The starting design is an antibody Fv, made of heavy (HC) and light (LC) variable domains, that sits across strands and neighbouring loops of a YolD-like protein from Enterococcus. All structures and binding effects here are computed, not measured.

Target: MTKNEKPKKNLIKLFSNSSYRFISDFLNDSAEKRAQEQANENIFLKLKMAALQNSLVVIQVQDEKDEEKFQTISGWLPKVVTNDSIVIRTQENQLVMLTIDRIKKVTTLSPSGDQESISR

Starting design: VH: QVQLVQSGAEVKKPGASVKVSCKAFGYIDPRDSIHWVRQAPGQGLEWVGWILWGNGKTNYAQKFQGRVTMTRDTSISTAYMELSRLRSDDTAVYYCAREDSELFVSDIWGQGTMVTVSS VL: DIQMTQSPSSVSASVGDRVTIACRASESIIYYLNWYQQRPGKAPQLLIYAADRLDSGVPSRFSGSGSGTDFTLTINSLQPEDFATYYCQQGLGYPLTFGGGTKLEIK

Predicted structure:
Amino acid sequence: MTKNEKPKKNLIKLFSNSSYRFISDFLNDSAEKRAQEQANENIFLKLKMAALQNSLVVIQVQDEKDEEKFQTISGWLPKVVTNDSIVIRTQENQLVMLTIDRIKKVTTLSPSGDQESISR
Amino acid sequence: QVQLVQSGAEVKKPGASVKVSCKAFGYIDPRDSIHWVRQAPGQGLEWVGWILWGNGKTNYAQKFQGRVTMTRDTSISTAYMELSRLRSDDTAVYYCAREDSELFVSDIWGQGTMVTVSS
Amino acid sequence: DIQMTQSPSSVSASVGDRVTIACRASESIIYYLNWYQQRPGKAPQLLIYAADRLDSGVPSRFSGSGSGTDFTLTINSLQPEDFATYYCQQGLGYPLTFGGGTKLEIK
Repeated sequence: MTKNEKPKKNLIKLFSNSSYRFISDFLNDSAEKRAQEQANENIFLKLKMAALQNSLVVIQVQDEKDEEKFQTISGWLPKVVTNDSIVIRTQENQLVMLTIDRIKKVTTLSPSGDQESISR
Repeated sequence: QVQLVQSGAEVKKPGASVKVSCKAFGYIDPRDSIHWVRQAPGQGLEWVGWILWGNGKTNYAQKFQGRVTMTRDTSISTAYMELSRLRSDDTAVYYCAREDSELFVSDIWGQGTMVTVSS
Repeated sequence: DIQMTQSPSSVSASVGDRVTIACRASESIIYYLNWYQQRPGKAPQLLIYAADRLDSGVPSRFSGSGSGTDFTLTINSLQPEDFATYYCQQGLGYPLTFGGGTKLEIK
């Protein structure tokens, strides 16, 4: 319990900058770009369904500085989900923002107990 | 649909405490939170904090840390905000609002409770 | 803290007018921007959430737009019951913060 806890900025921004220089690699990476866009779409659709089903989501993102580490974030999404950035409300009622392109794995647990996973 | 009904107006002296109640009629999801927002006369809206309905965890704006206590009693569907060591600039209407855990927005507001702090 | 700057602070308009109210966040709030209407002596009432989604029962003459830091509330064909104060509010970071309000008055 955090009765005397100071109000916090509970917005954690996790951004991917992987698309900055895609122009310089454009012709050589067309198939990779299409695959990344499809993976983003698959993750977006999974998250949108989880929001509609009021499912708990468990999300793994790769640490920007240590490619061998993952951050795990769990909570719920609002019913309105956009296709590039999302917000998760944790069980501690904290808000975490992250971009879909940073997501490596999504696991969902529905209220009825069904568990599903999708990875990129 | 949920309705929130607040306790009546209070007049207090500086240094006293006030406890405002907010009774919910209808279902409150355990993941919903009850927010408290105040409005000084002629002024805008100021967030005081929230209490999570399911477990009673709280988050207070730094300005109120050490002076505000939020509680709730789920057996009577009521949230409370207590503000201590009152001063004249605490004079305001205090609102409770339910934040919907699926929409992430305060969609249901109580009618407000006027708290006047004067000597 | 995320500061919300709202403009104008007041506007006089006639029934039937189109009114636009601006709200700017000091940092990106994606689309987690809400609009509230407050009639004199009443509690705030939700109009729009998630930048552009109308709350149930809100007339279609109200619309919201924007993302990131810049947001707009538009009232098309202003009605007598629309004379109130309007607040934007970011719902992304604690402390939750409101714009300073826009008072809409009848000419």

Numbering is sequential along each chain, without an antibody scheme. The third HC binding loop lies against target L77, P78, K79 and R89, while the first reaches target N54 and W76. The LC loops cover target V80, T82 and V87, and both chains meet target N93.

## Variant 1: HC F104

After HC F104->S, does the antibody bind more or less avidly?

Prediction: Far less avidly, it seems. The phenylalanine rests against target L77, P78, R89 and L95. With serine, no reliable binding pose emerges, probably because a small polar group covers this largely hydrophobic patch poorly.

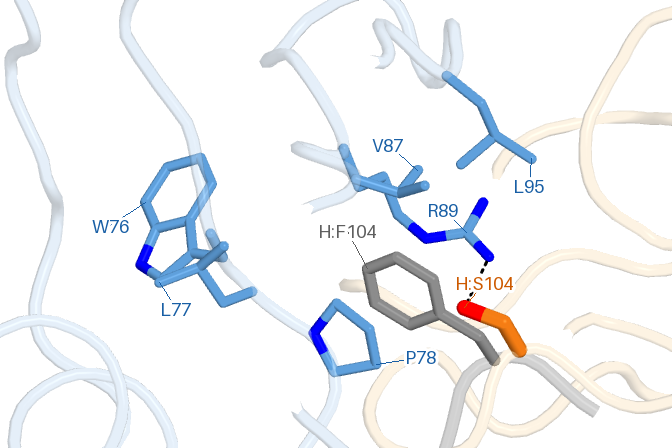
HC F104->S, with the old side chain gray, the new one orange, and target residues including L77, P78, R89 and L95 blue. Only one of the repeated predictions is pictured each time, with dashes for its possible hydrogen bonds; only those that persist from model to model count as bonds in the text.

## Variant 2: LC Y94

Does LC Y94->H leave binding intact?

Prediction: Yes, essentially untouched. Tyrosine touches target N10 and hydrogen-bonds to target R89 and the N93 backbone. Histidine only grazes N93, and the antibody shifts, which may offset the lost contacts. Tyrosine stays.

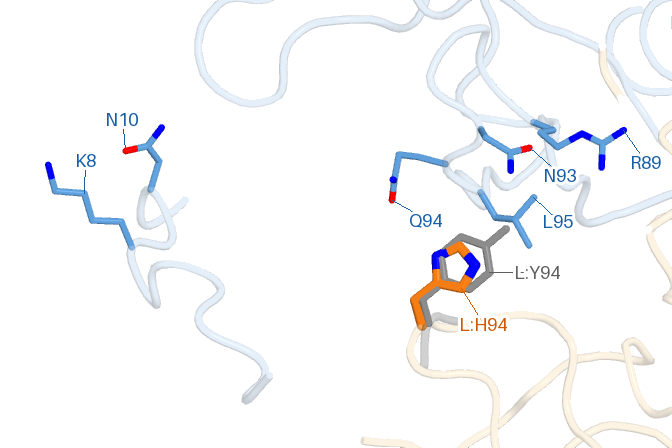
LC Y94->H near target N10, R89 and N93.

## Variant 3: HC R31

What would you expect HC R31->F to do to binding strength, if anything?

Prediction: Probably weaken it greatly. Arginine hydrogen-bonds to target N54 and lies against target W76. Phenylalanine could in principle stack on tryptophan, but it cannot supply that bond, which may be why the antibody's placement becomes uncertain.

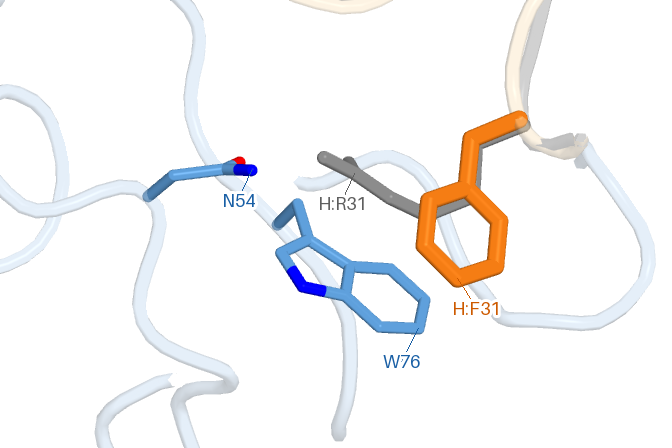
HC R31->F laid onto the earlier pose, with target N54 and W76.

## Variant 4: LC G93

Is binding tighter or looser after LC G93->A?

Prediction: Looser, it seems. Glycine has no lasting contact with the target, and the variant has no dependable pose, so contacts do not explain this. The loop may need glycine's small size or backbone freedom.

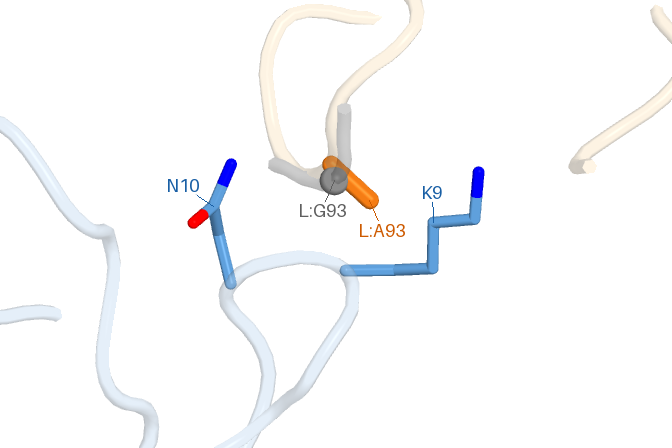
LC G93->A near target K9 and N10.

## Variant 5: HC R31

Does binding hold up under HC R31->V?

Prediction: No, it is badly impaired. Valine is short and nonpolar, and the complex is no longer modelled with confidence. Taken with phenylalanine, this suggests that target N54 and W76 favor arginine's combination of reach and a flat, hydrogen-bonding tip.

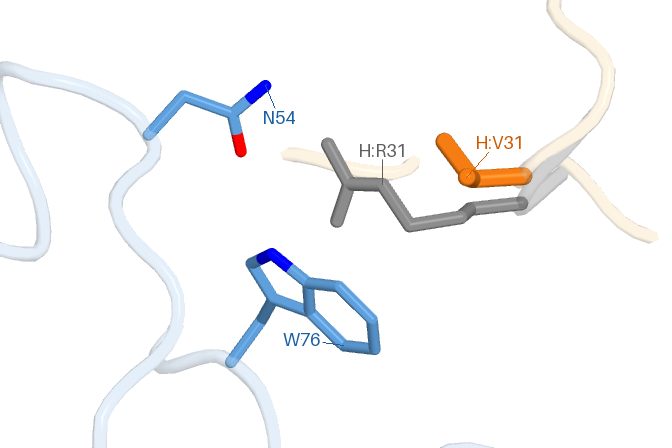
HC R31->V superimposed on the earlier pose, beside target N54 and W76.

## Variant 6: HC K57

What, if anything, would HC K57->I do to affinity?

Prediction: Probably nothing. Lysine and isoleucine each just brush target E92, so the positive charge appears to add little, despite its acidic neighbour. The starting design remains the best design so far.

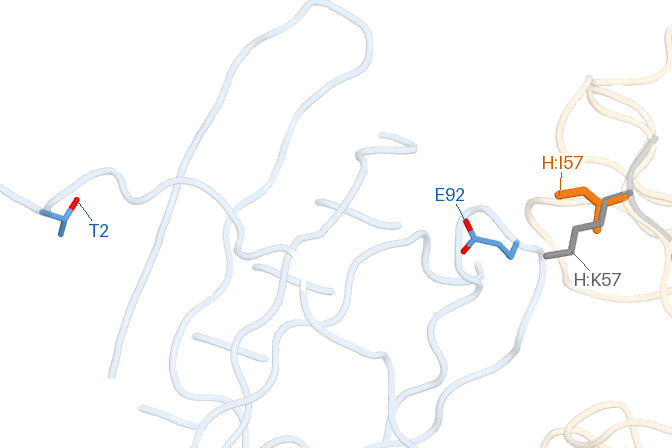
HC K57->I with target T2 and E92.

## Variant 7: HC E102

After HC E102->H, is the target held more or less avidly?

Prediction: More avidly, it seems. Glutamate forms a salt bridge with target K79 and a hydrogen bond with target N54. Histidine gives up both, keeps the packing and backbone-to-backbone bond with K79, and hydrogen-bonds to the backbone of target A51. The salt bridge may not repay the cost of drawing glutamate's charge out of water. This substitution is carried forward.

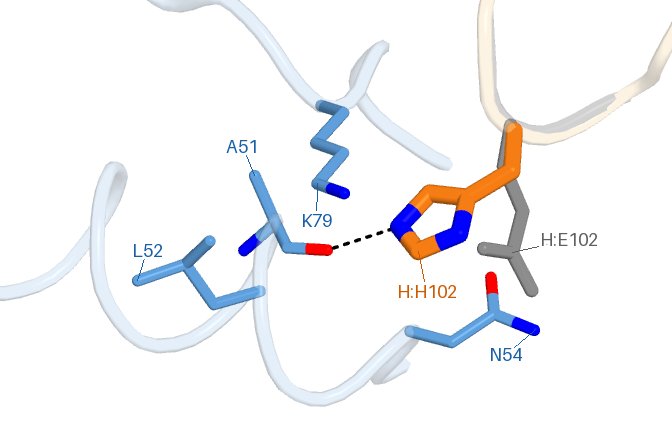
HC E102->H among target A51, N54 and K79.

## Variant 8: HC F104

Does HC F104->E preserve the binding of the best design so far?

Prediction: No, it impairs binding severely. A carboxylate replaces the ring lying against target L77, P78 and L95, and no convincing pose remains. Target R89 offers an opposite charge, but apparently cannot compensate for the greasy surroundings.

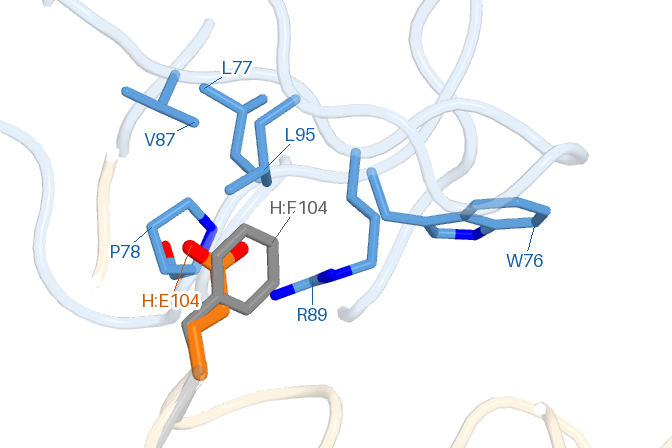
HC F104->E placed on the earlier pose, with target L77, P78, R89 and L95.

## Variant 9: HC E99

How would you expect HC E99->S to affect binding, if at all?

Prediction: Probably weaken it sharply. This glutamate pairs with target R89. Serine is too short and uncharged to replace that salt bridge, and the pose becomes unreliable. Unlike the bridge to target K79, this one looks important.

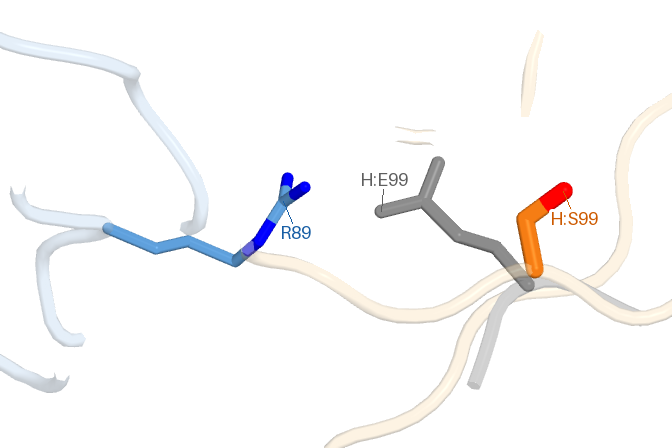
HC E99->S laid onto the earlier pose, beside target R89.

## Variant 10: LC Y94

With LC Y94->F, does the antibody bind more or less tightly?

Prediction: Much less tightly, it seems. Phenylalanine lacks the hydroxyl that bonds to target R89, and the variant cannot be placed confidently. Histidine was tolerated in the starting design without that bond, so the requirement may be for some polarity on the ring.

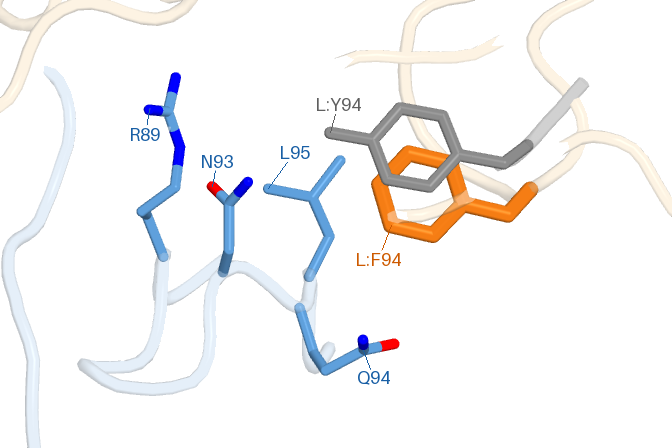
LC Y94->F near target R89, N93 and L95.

## Variant 11: HC L103

Is binding still intact after HC L103->K?

Prediction: No, it suffers greatly. Leucine lies along target K79, whose hydrocarbon stem suits a nonpolar partner. A second lysine plausibly brings charge repulsion, although there is no trustworthy pose to confirm it.

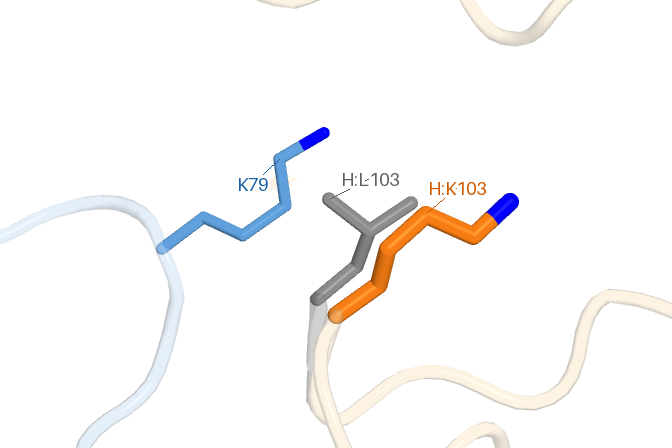
HC L103->K beside target K79.

## Variant 12: LC R53

What change in binding, if any, would you expect from LC R53->T?

Prediction: Probably stronger binding. Arginine leans on target V80. Threonine hardly reaches it, while LC Y31 gains contact with target V81. Removing a bulky charged group may let the LC settle against this hydrophobic loop. Threonine joins the best design so far.

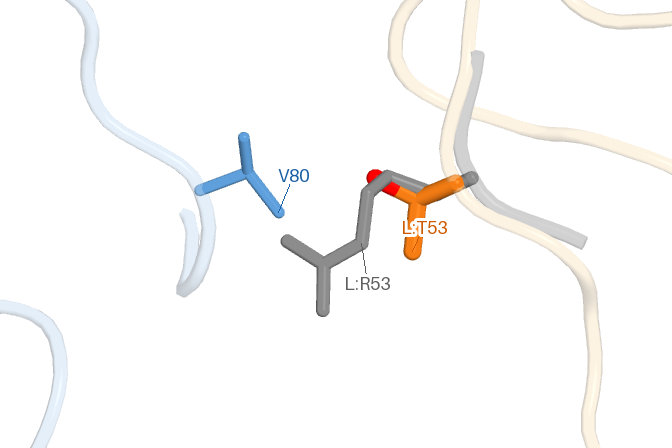
LC R53->T beside target V80.

## Variant 13: HC F104

After HC F104->V, is binding more or less avid?

Prediction: Apparently neither; it looks unchanged. Of the ring's partners, valine keeps only target P78. However, HC S101 gains packing and a backbone hydrogen bond with target R89, and HC H102 reaches P78, while LC contacts with target S85 and V81 lapse. Unlike serine or glutamate, a smaller hydrophobic residue seems to let its neighbours compensate. Phenylalanine is retained.

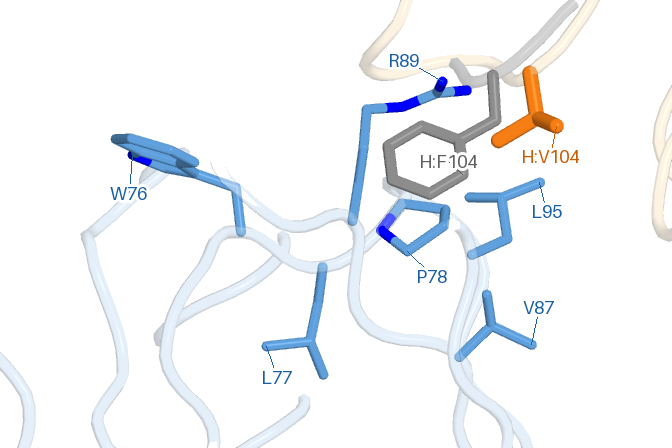
HC F104->V with target L77, P78, R89 and L95.

## Variant 14: LC Y32

Does LC Y32->M leave binding intact?

Prediction: Yes, and it improves it. Tyrosine touches target P78 and V87 and bonds to the V87 backbone. Methionine keeps only the packing against V87, which HC F104 now also reaches. LC Y31 loses its contact with target V81 and its bond to target T82. A flexible nonpolar chain may allow a fit that outweighs these losses. Methionine is carried forward.

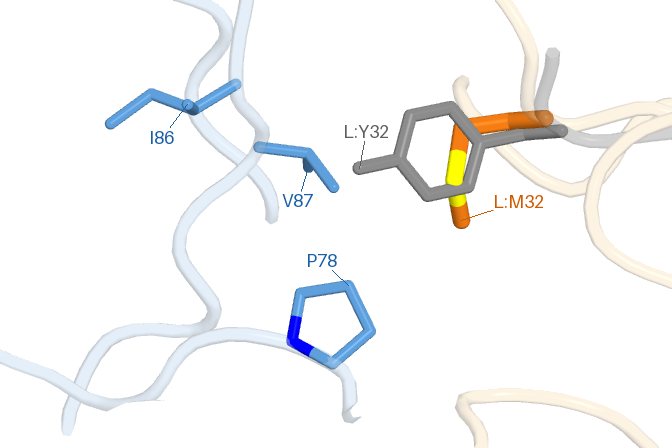
LC Y32->M near target P78, I86 and V87.

## Variant 15: LC L92

What should LC L92->I do to binding strength, if anything?

Prediction: Probably nothing. Both isomers rest against target V87, suggesting that this contact tolerates either branching pattern. Leucine stays.

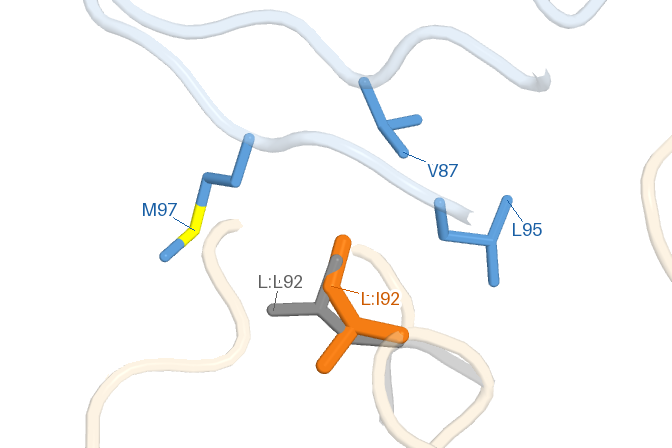
LC L92->I with target V87, L95 and M97.

## Variant 16: HC H102

Does HC H102->K make binding stronger or weaker?

Prediction: Apparently neither. In the best design so far, histidine touches target N54 and K79 and bonds to the target A51 backbone. Lysine keeps the N54 contact and the backbone pairing with K79, but loses the rest. The earlier gain may therefore owe more to removing glutamate than to bonding with A51. Histidine is kept.

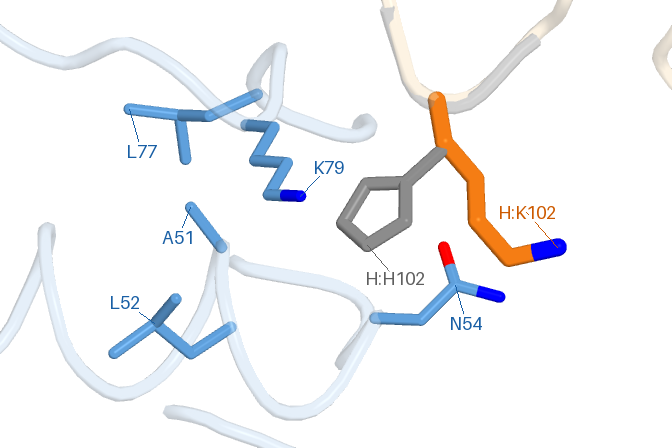
HC H102->K among target A51, N54 and K79.

## The resulting design

The best design overall is variant 14, carrying HC E102->H + LC R53->T + LC Y32->M. It is predicted to bind far better than the start, and its interface is modelled with confidence.

Final design: VH: QVQLVQSGAEVKKPGASVKVSCKAFGYIDPRDSIHWVRQAPGQGLEWVGWILWGNGKTNYAQKFQGRVTMTRDTSISTAYMELSRLRSDDTAVYYCAREDSHLFVSDIWGQGTMVTVSS VL: DIQMTQSPSSVSASVGDRVTIACRASESIIYMLNWYQQRPGKAPQLLIYAADTLDSGVPSRFSGSGSGTDFTLTINSLQPEDFATYYCQQGLGYPLTFGGGTKLEIK

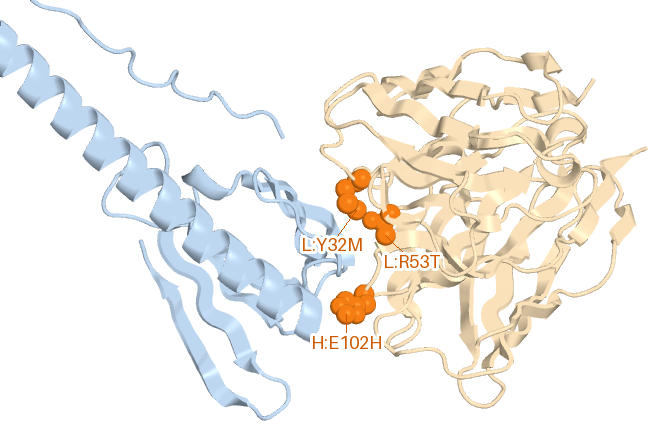
The final complex, with the target pale blue, the binder pale orange and side chains that differ from the start as orange spheres.

## What this target wants

The predictions favor a hydrophobic centre. HC 104 takes phenylalanine or valine against target P78, and HC L103 lies along target K79. Target V87 suits methionine at LC 32 and either leucine or isoleucine at LC 92.

Around that centre, they favor selected polar partners: HC E99 for target R89, HC R31 for target N54 and W76, and a polar ring at LC 94. HC 102 pairs with the target K79 backbone and does well as histidine or lysine. LC 93 prefers glycine to alanine, while HC 57 accepts lysine or isoleucine.

The predictions argue most strongly against serine or glutamate at HC 104, lysine at HC 103, serine at HC 99, and the nonpolar replacements tried at HC 31 and LC 94. They also favor avoiding glutamate at HC 102 and choosing threonine over arginine at LC 53, beside target V80.